The target is D-erythro-7,8-dihydroneopterin triphosphate 2'-epimerase from Fokinia.

Target sequence: MGLSDFSTAILRISQLALLVHLGCSKEERQFKQEVWIDVSLEFSTLPNACLDDRISSCVCYKSLCDKILLFAEKASFNTIERLAYAIYEIITDYIIKSSENPFKHAIEVDIHKKNTPTTAIREGAFFKLRINNDVNVFDTL

Starting nanobody, numbered sequentially along the chain: QVQLQESGGGLVQAGGSLRLSCAVSGISVSLAQVYWYRQAPGKQRELVAIIFPVVGNNYADSAKGRFTISRDNTKNTVYLQMDNLKPEDTAVYYCNARDPSGGYWGQGTQVTVSS

Predicted complex (target, then binder):
Amino acid sequence: MGLSDFSTAILRISQLALLVHLGCSKEERQFKQEVWIDVSLEFSTLPNACLDDRISSCVCYKSLCDKILLFAEKASFNTIERLAYAIYEIITDYIIKSSENPFKHAIEVDIHKKNTPTTAIREGAFFKLRINNDVNVFDTL
Amino acid sequence: QVQLQESGGGLVQAGGSLRLSCAVSGISVSLAQVYWYRQAPGKQRELVAIIFPVVGNNYADSAKGRFTISRDNTKNTVYLQMDNLKPEDTAVYYCNARDPSGGYWGQGTQVTVSS
Repeated sequence: MGLSDFSTAILRISQLALLVHLGCSKEERQFKQEVWIDVSLEFSTLPNACLDDRISSCVCYKSLCDKILLFAEKASFNTIERLAYAIYEIITDYIIKSSENPFKHAIEVDIHKKNTPTTAIREGAFFKLRINNDVNVFDTL
Repeated sequence: QVQLQESGGGLVQAGGSLRLSCAVSGISVSLAQVYWYRQAPGKQRELVAIIFPVVGNNYADSAKGRFTISRDNTKNTVYLQMDNLKPEDTAVYYCNARDPSGGYWGQGTQVTVSS
């Protein structure tokens, strides 16, 4: 349909609170700290739920958040970059396994680490990762 | 250039085992998401297993407990160990590797499970 060629839709999950072992030193990683993440899923085709109003026709953000939270319970990373990449992988896995139709999408993960090793940083540190996934490669075979 | 070559398919009796290999050149499997898909005659391709660089492995329900995906970084190769094979596992098996530069497919290897 012509709408799918022009449409960009975004599902954004804002300030999901994770408890993770994170930091450059063993001391910082010893106990979980709270970090906030923003997740954006950008679709290059109109999600079917926009047209049919069915829960089964959209990404279930609750289910996605539950998978991210479950992963975080056991996660330990030195860097916010590695954490962001792991979350991207969780989201990719969810999309690929949940989608009945392959489609192009982009995933953006933005991590806000509120606690930093220096008090001179007043608002914490941020790392943003944006990756385009093209899962529709079969069409080129 | 990125190339993927599947091997290890063949004919096996039900209950048997096969190990498929996906040899990769042009990108590093240690940094790639690698998927195994399969396609039976007259059916759509379906996901079988995934291996991610950071978060590890996941499987389709039909593969859980029977199939194991693994990676050998020194050989730049991903494997699919298939145990307790059933006739419904008969399909062409494809590997797909994806990294920031793009997504790439192999040409497939036939697995046939006789009853």

All structures and effects on binding described here were computed, and none has been tested by experiment.

## Round 1: Arginine 98

The edit R98→P, in the binder's CDR3, ranked far worse than the starting design, which remained the baseline. The arginine had rested against target N133 and D134 and hydrogen-bonded to the backbone of D134. With proline, the binder could not be placed reliably. Proline has neither the reach nor the hydrogen-bond donors of arginine, and it may also have distorted the base of the loop.

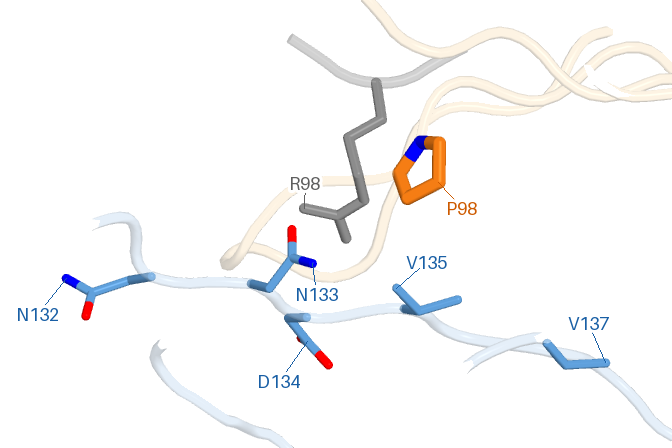
R98→P near target N132, N133, D134, V135 and V137, with the old side chain in gray, the new one in orange and target residues in blue. The close-ups each come from a single predicted structure, whose polar contacts are dashed; a bond that most other predictions lack is treated as absent in the text.

## Round 2: Tyrosine 35 and glycine 103

Predicted affinity decreased with Y35→W + G103→L, and the pair was dropped. Binder Y35, in CDR1, had lain against target I96, while G103 in CDR3 had no consistent contact. The variant gave no dependable binding geometry. Tryptophan may have crowded the interface, or leucine may have restricted CDR3, but the two effects could not be separated.

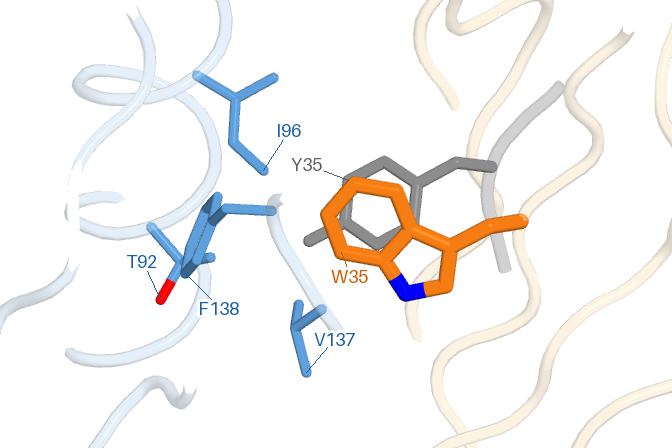
Y35→W with target T92, I96, V137 and F138.

## Round 3: Asparagine 57

N57→P, in CDR2, ranked about level with the baseline and was not kept. Neither residue made lasting contact with the target, which probably explains the tolerance. Elsewhere, binder R98 lost its packing against target D134 at no evident cost.

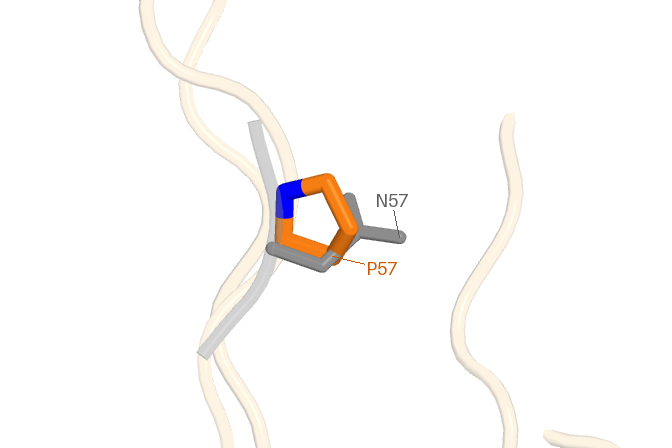
N57→P, with no target residue close enough to be drawn.

## Round 4: Valine 55 and tyrosine 59

The CDR2 pair V55→M + Y59→Q left predicted affinity essentially unchanged, so the baseline stood. Binder V55 had nestled among target F71, A86, E89 and I90. Methionine kept the backbone hydrogen bond to E89 but packed against I90 and D93. Binder Y59 had hydrogen-bonded through its backbone to target K97, which glutamine only grazed. Some packing by binder R45, N58 and R98 also disappeared, and the contacts did not explain why these losses cost so little.

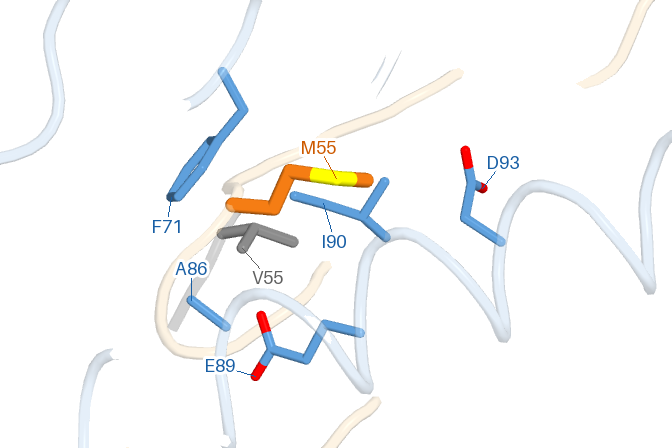
V55→M with target F71, A86, E89, I90 and D93.

## Round 5: Isoleucine 50

I50→L was expected neither to help nor to hurt and was set aside. This CDR2 isoleucine had only brushed target D93 and K97, and leucine brushed D93 alone, so the exchange of isomers had little to disturb. Binder R98 meanwhile traded its hydrogen bond to the target's D134 backbone for bonds to N133 and the N132 backbone.

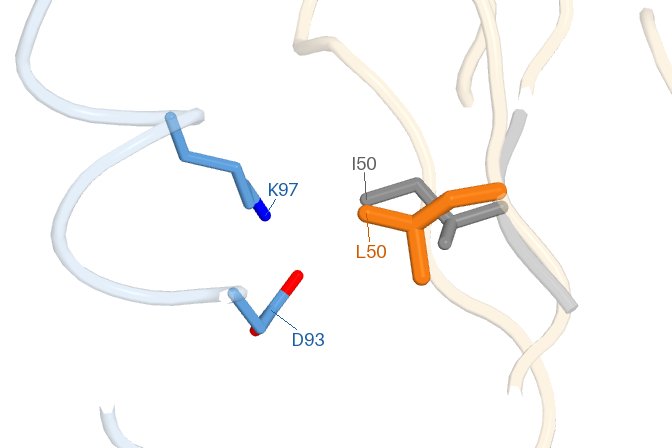
I50→L with target D93 and K97.

## Round 6: Valine 54

Predicted affinity decreased sharply with V54→N, and the binder kept its valine. That CDR2 residue had sat among target F77, R82, Y85, A86 and E89, with its backbone hydrogen-bonded to E89. The asparagine variant had no well-defined placement. The aromatic rings, the alanine and the aliphatic stems of the charged residues probably formed a nonpolar pocket, where an amide would shed water without finding good partners.

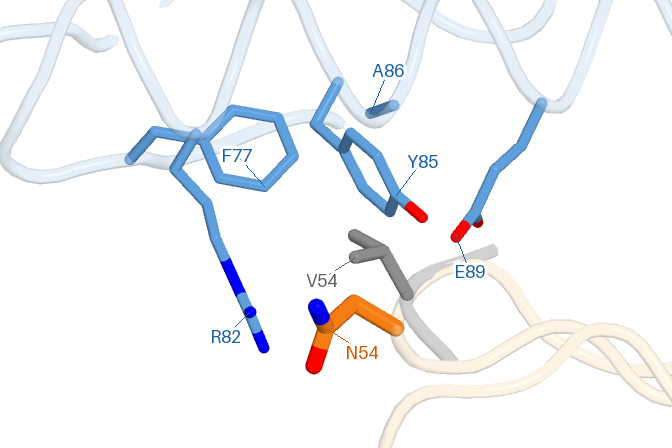
V54→N, laid onto the earlier design's pose, with target F77, R82, Y85, A86 and E89.

## Round 7: Glutamine 33 and valine 54

Q33→I + V54→N ranked worse and was discarded. Binder Q33, in CDR1, had packed against and hydrogen-bonded to target Y88, a bond that an isoleucine side chain cannot make. The model again failed to settle on a binding mode. V54→N had been damaging enough alone to account for the decline, and no contacts were available to explain why the pair fell less far.

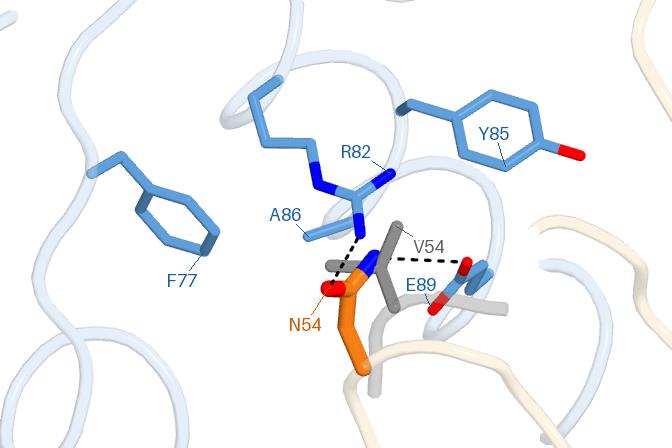
V54→N with target F77, R82, Y85, A86 and E89.

## Round 8: Phenylalanine 52

The CDR2 edit F52→G was expected to hurt binding and was not adopted. The binder's phenyl ring had covered target E89, T92 and D93 along a helix, and without it the complex became uncertain. Glycine removed that whole packing surface and may also have loosened the loop.

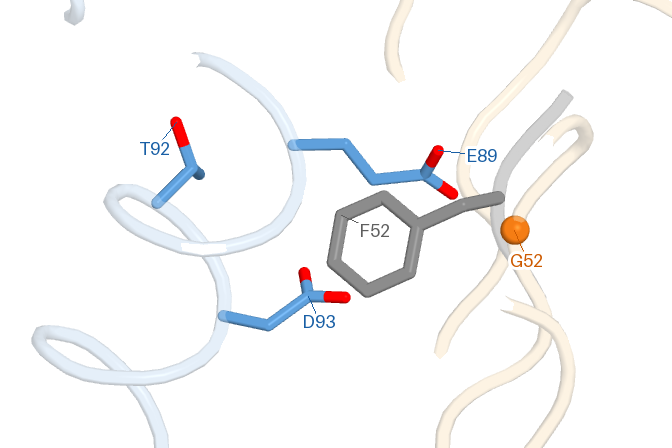
F52→G with target E89, T92 and D93.

## Round 9: Valine 54

V54→S ranked far below the baseline, which was retained. As with asparagine, no reliable arrangement emerged to replace valine's fit among target F77, R82, Y85, A86 and E89. Serine is small, so excess bulk was an unlikely cause. Both results pointed to a need for nonpolar packing at binder position 54.

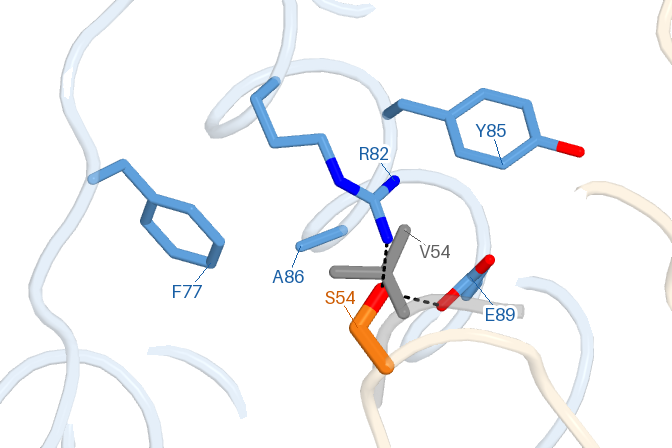
V54→S with target F77, R82, Y85, A86 and E89.

## Round 10: Proline 53

With P53→V, predicted affinity increased, and the variant became the baseline. The CDR2 proline had made only glancing contact with target E89. Valine packed against target Y85 and formed a backbone hydrogen bond to E89, plausibly because it has the backbone NH that proline lacks. Binder Q33 also gained packing and a hydrogen bond with E89, and binder R98 gained a hydrogen bond to target N133. The improvement probably came largely from this fuller engagement of the glutamate.

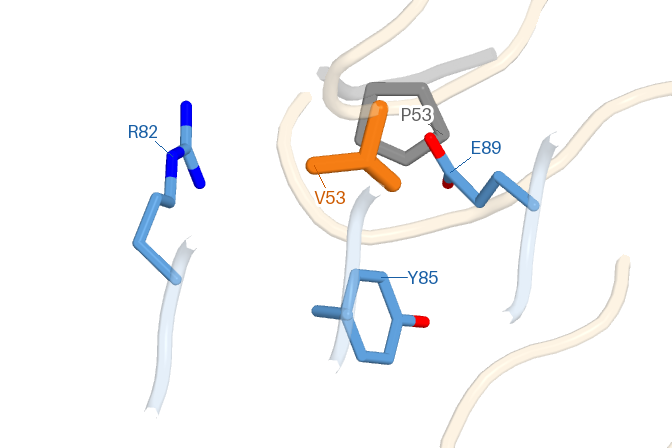
P53→V with target R82, Y85 and E89.

## Round 11: Valine 55 and serine 101

V55→I + S101→Y ranked better still, and both edits were carried forward. In CDR2, isoleucine preserved valine's packing against target F71, A86, E89 and I90 and its backbone bond to E89. In CDR3, neither serine nor tyrosine held a stable contact. A hydrogen bond to the target's V137 backbone passed from binder R45 to W105, both framework residues. Isoleucine's extra carbon may have filled its site better, but neither edit was tried alone, so the gain could not be assigned.

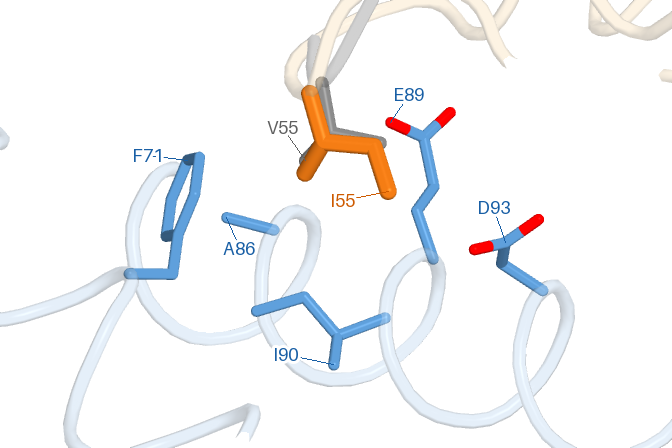
V55→I with target F71, A86, E89, I90 and D93.

## Round 12: Asparagine 58

The CDR2 edit N58→S was expected to help binding and joined the baseline. Asparagine had both packed against and hydrogen-bonded to target D93 and K97. Serine kept the bonds without the packing, while binder W105 lost its bond to the target's V137 backbone. Contacts alone did not explain the gain, although a compact hydroxyl, able to donate to aspartate and accept from lysine, may have fitted the charged pair with less strain.

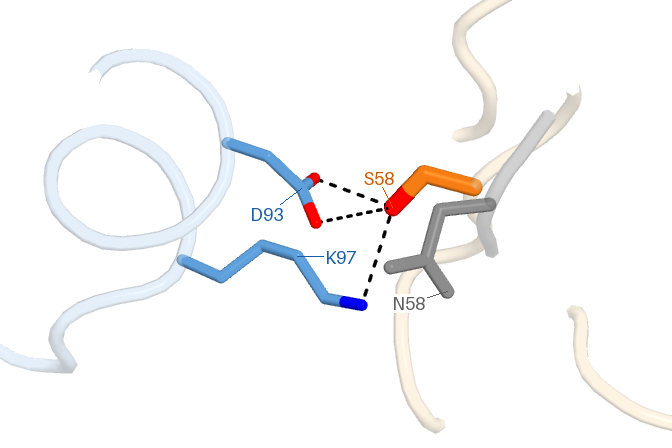
N58→S with target D93 and K97.

## Round 13: Serine 58

S58→P decreased predicted affinity, so serine stayed. Proline leaned against target D93 but hydrogen-bonded to neither D93 nor K97. New packing between binder W105 and target V137 evidently did not compensate. The missing polar bonds were the likely cause, though proline might also have constrained the backbone.

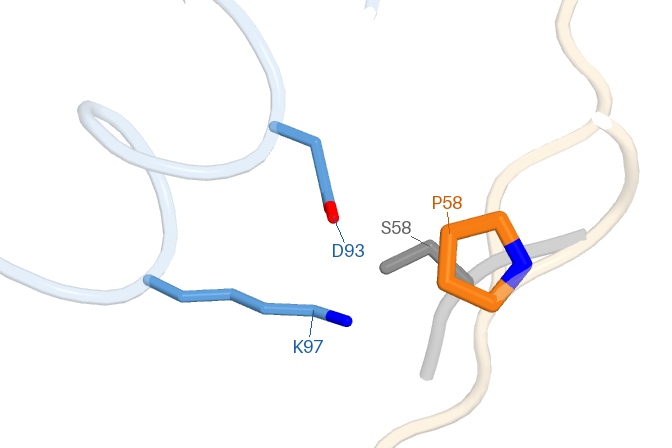
S58→P with target D93 and K97.

## Round 14: Tyrosine 35

Y35→F made no appreciable difference to the ranking and was not carried forward. Phenylalanine rested on target I96 as tyrosine had, and binder P100 picked up contact with target Y85. The ring therefore seemed sufficient at this CDR1 position, with the hydroxyl adding little.

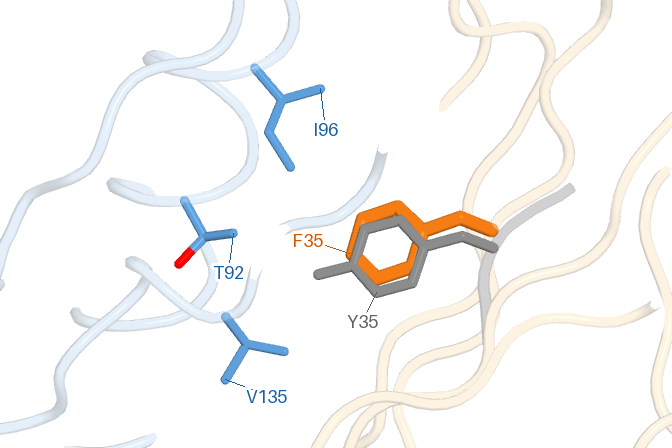
Y35→F with target T92, I96 and V135.

## Round 15: Phenylalanine 52

Predicted affinity held roughly steady with F52→Y, leaving the baseline in place. The binder's tyrosine still packed against target E89 and D93, lost contact with T92, and added hydrogen bonds to D93, including its backbone. Those bonds may merely have offset the lost packing and the cost of stripping water from a hydroxyl. Together with F52→G, this suggested that the ring was the useful feature.

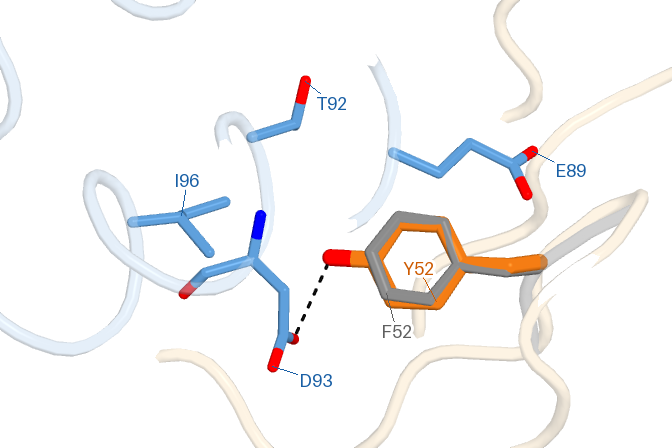
F52→Y with target E89, T92, D93 and I96.

## Round 16: Serine 58

S58→A ranked worse, and the binder retained serine. Without the hydroxyl, the hydrogen bonds to target D93 and K97 gave way to faint contact. Alanine is small and imposes none of proline's backbone constraints, so the result supported the inference that this position depended on hydrogen bonding.

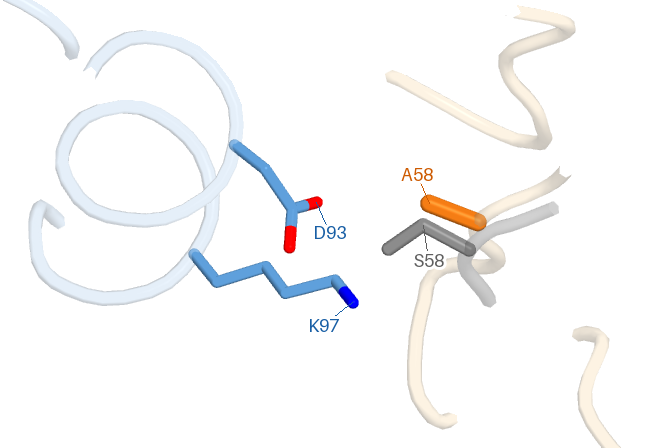
S58→A with target D93 and K97.

## The resulting design

The best design was the baseline from round 12, carrying P53→V + V55→I + N58→S + S101→Y. It ranked far better than the starting nanobody, and its interface was modeled with confidence.

Final sequence: QVQLQESGGGLVQAGGSLRLSCAVSGISVSLAQVYWYRQAPGKQRELVAIIFVVIGNSYADSAKGRFTISRDNTKNTVYLQMDNLKPEDTAVYYCNARDPYGGYWGQGTQVTVSS

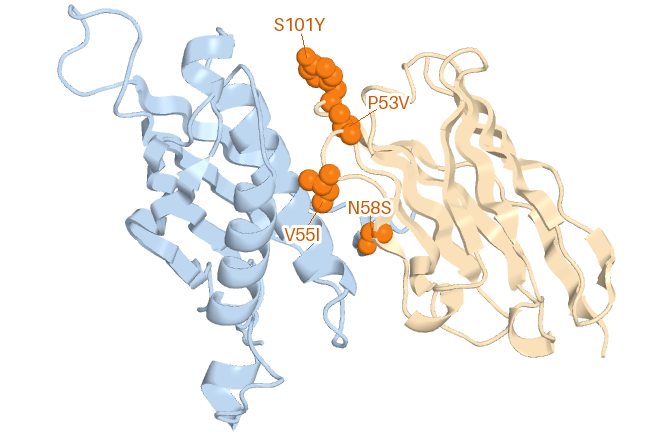
The whole final complex, with the target in pale blue, the binder in pale orange and side chains that differ from the start as orange spheres.

The predictions favored an interface built on CDR2 and the target's helical face around E89. Binder positions 53 to 55 all hydrogen-bonded to that glutamate through their backbone, with support from binder Q33, while presenting branched, nonpolar side chains. V53 met target Y85, V54 sat among F77, R82 and A86, and I55 reached F71, A86 and I90, although isoleucine's advantage was seen only alongside S101→Y.

The models also favored an aromatic ring at binder position 52, over target E89 and D93, and a small hydrogen-bonding residue at 58, best serine, facing target D93 and K97. Either tyrosine or phenylalanine served at binder position 35 against target I96. Binder R98 and the framework residues R45, L47 and W105 completed the modeled interface, with W105 against target F138, T140 and L141.

The choices to avoid, according to the predictions, were polar side chains at binder position 54, glycine at 52, proline at 53 or 98, nonpolar residues at 58, and the combination Y35→W + G103→L.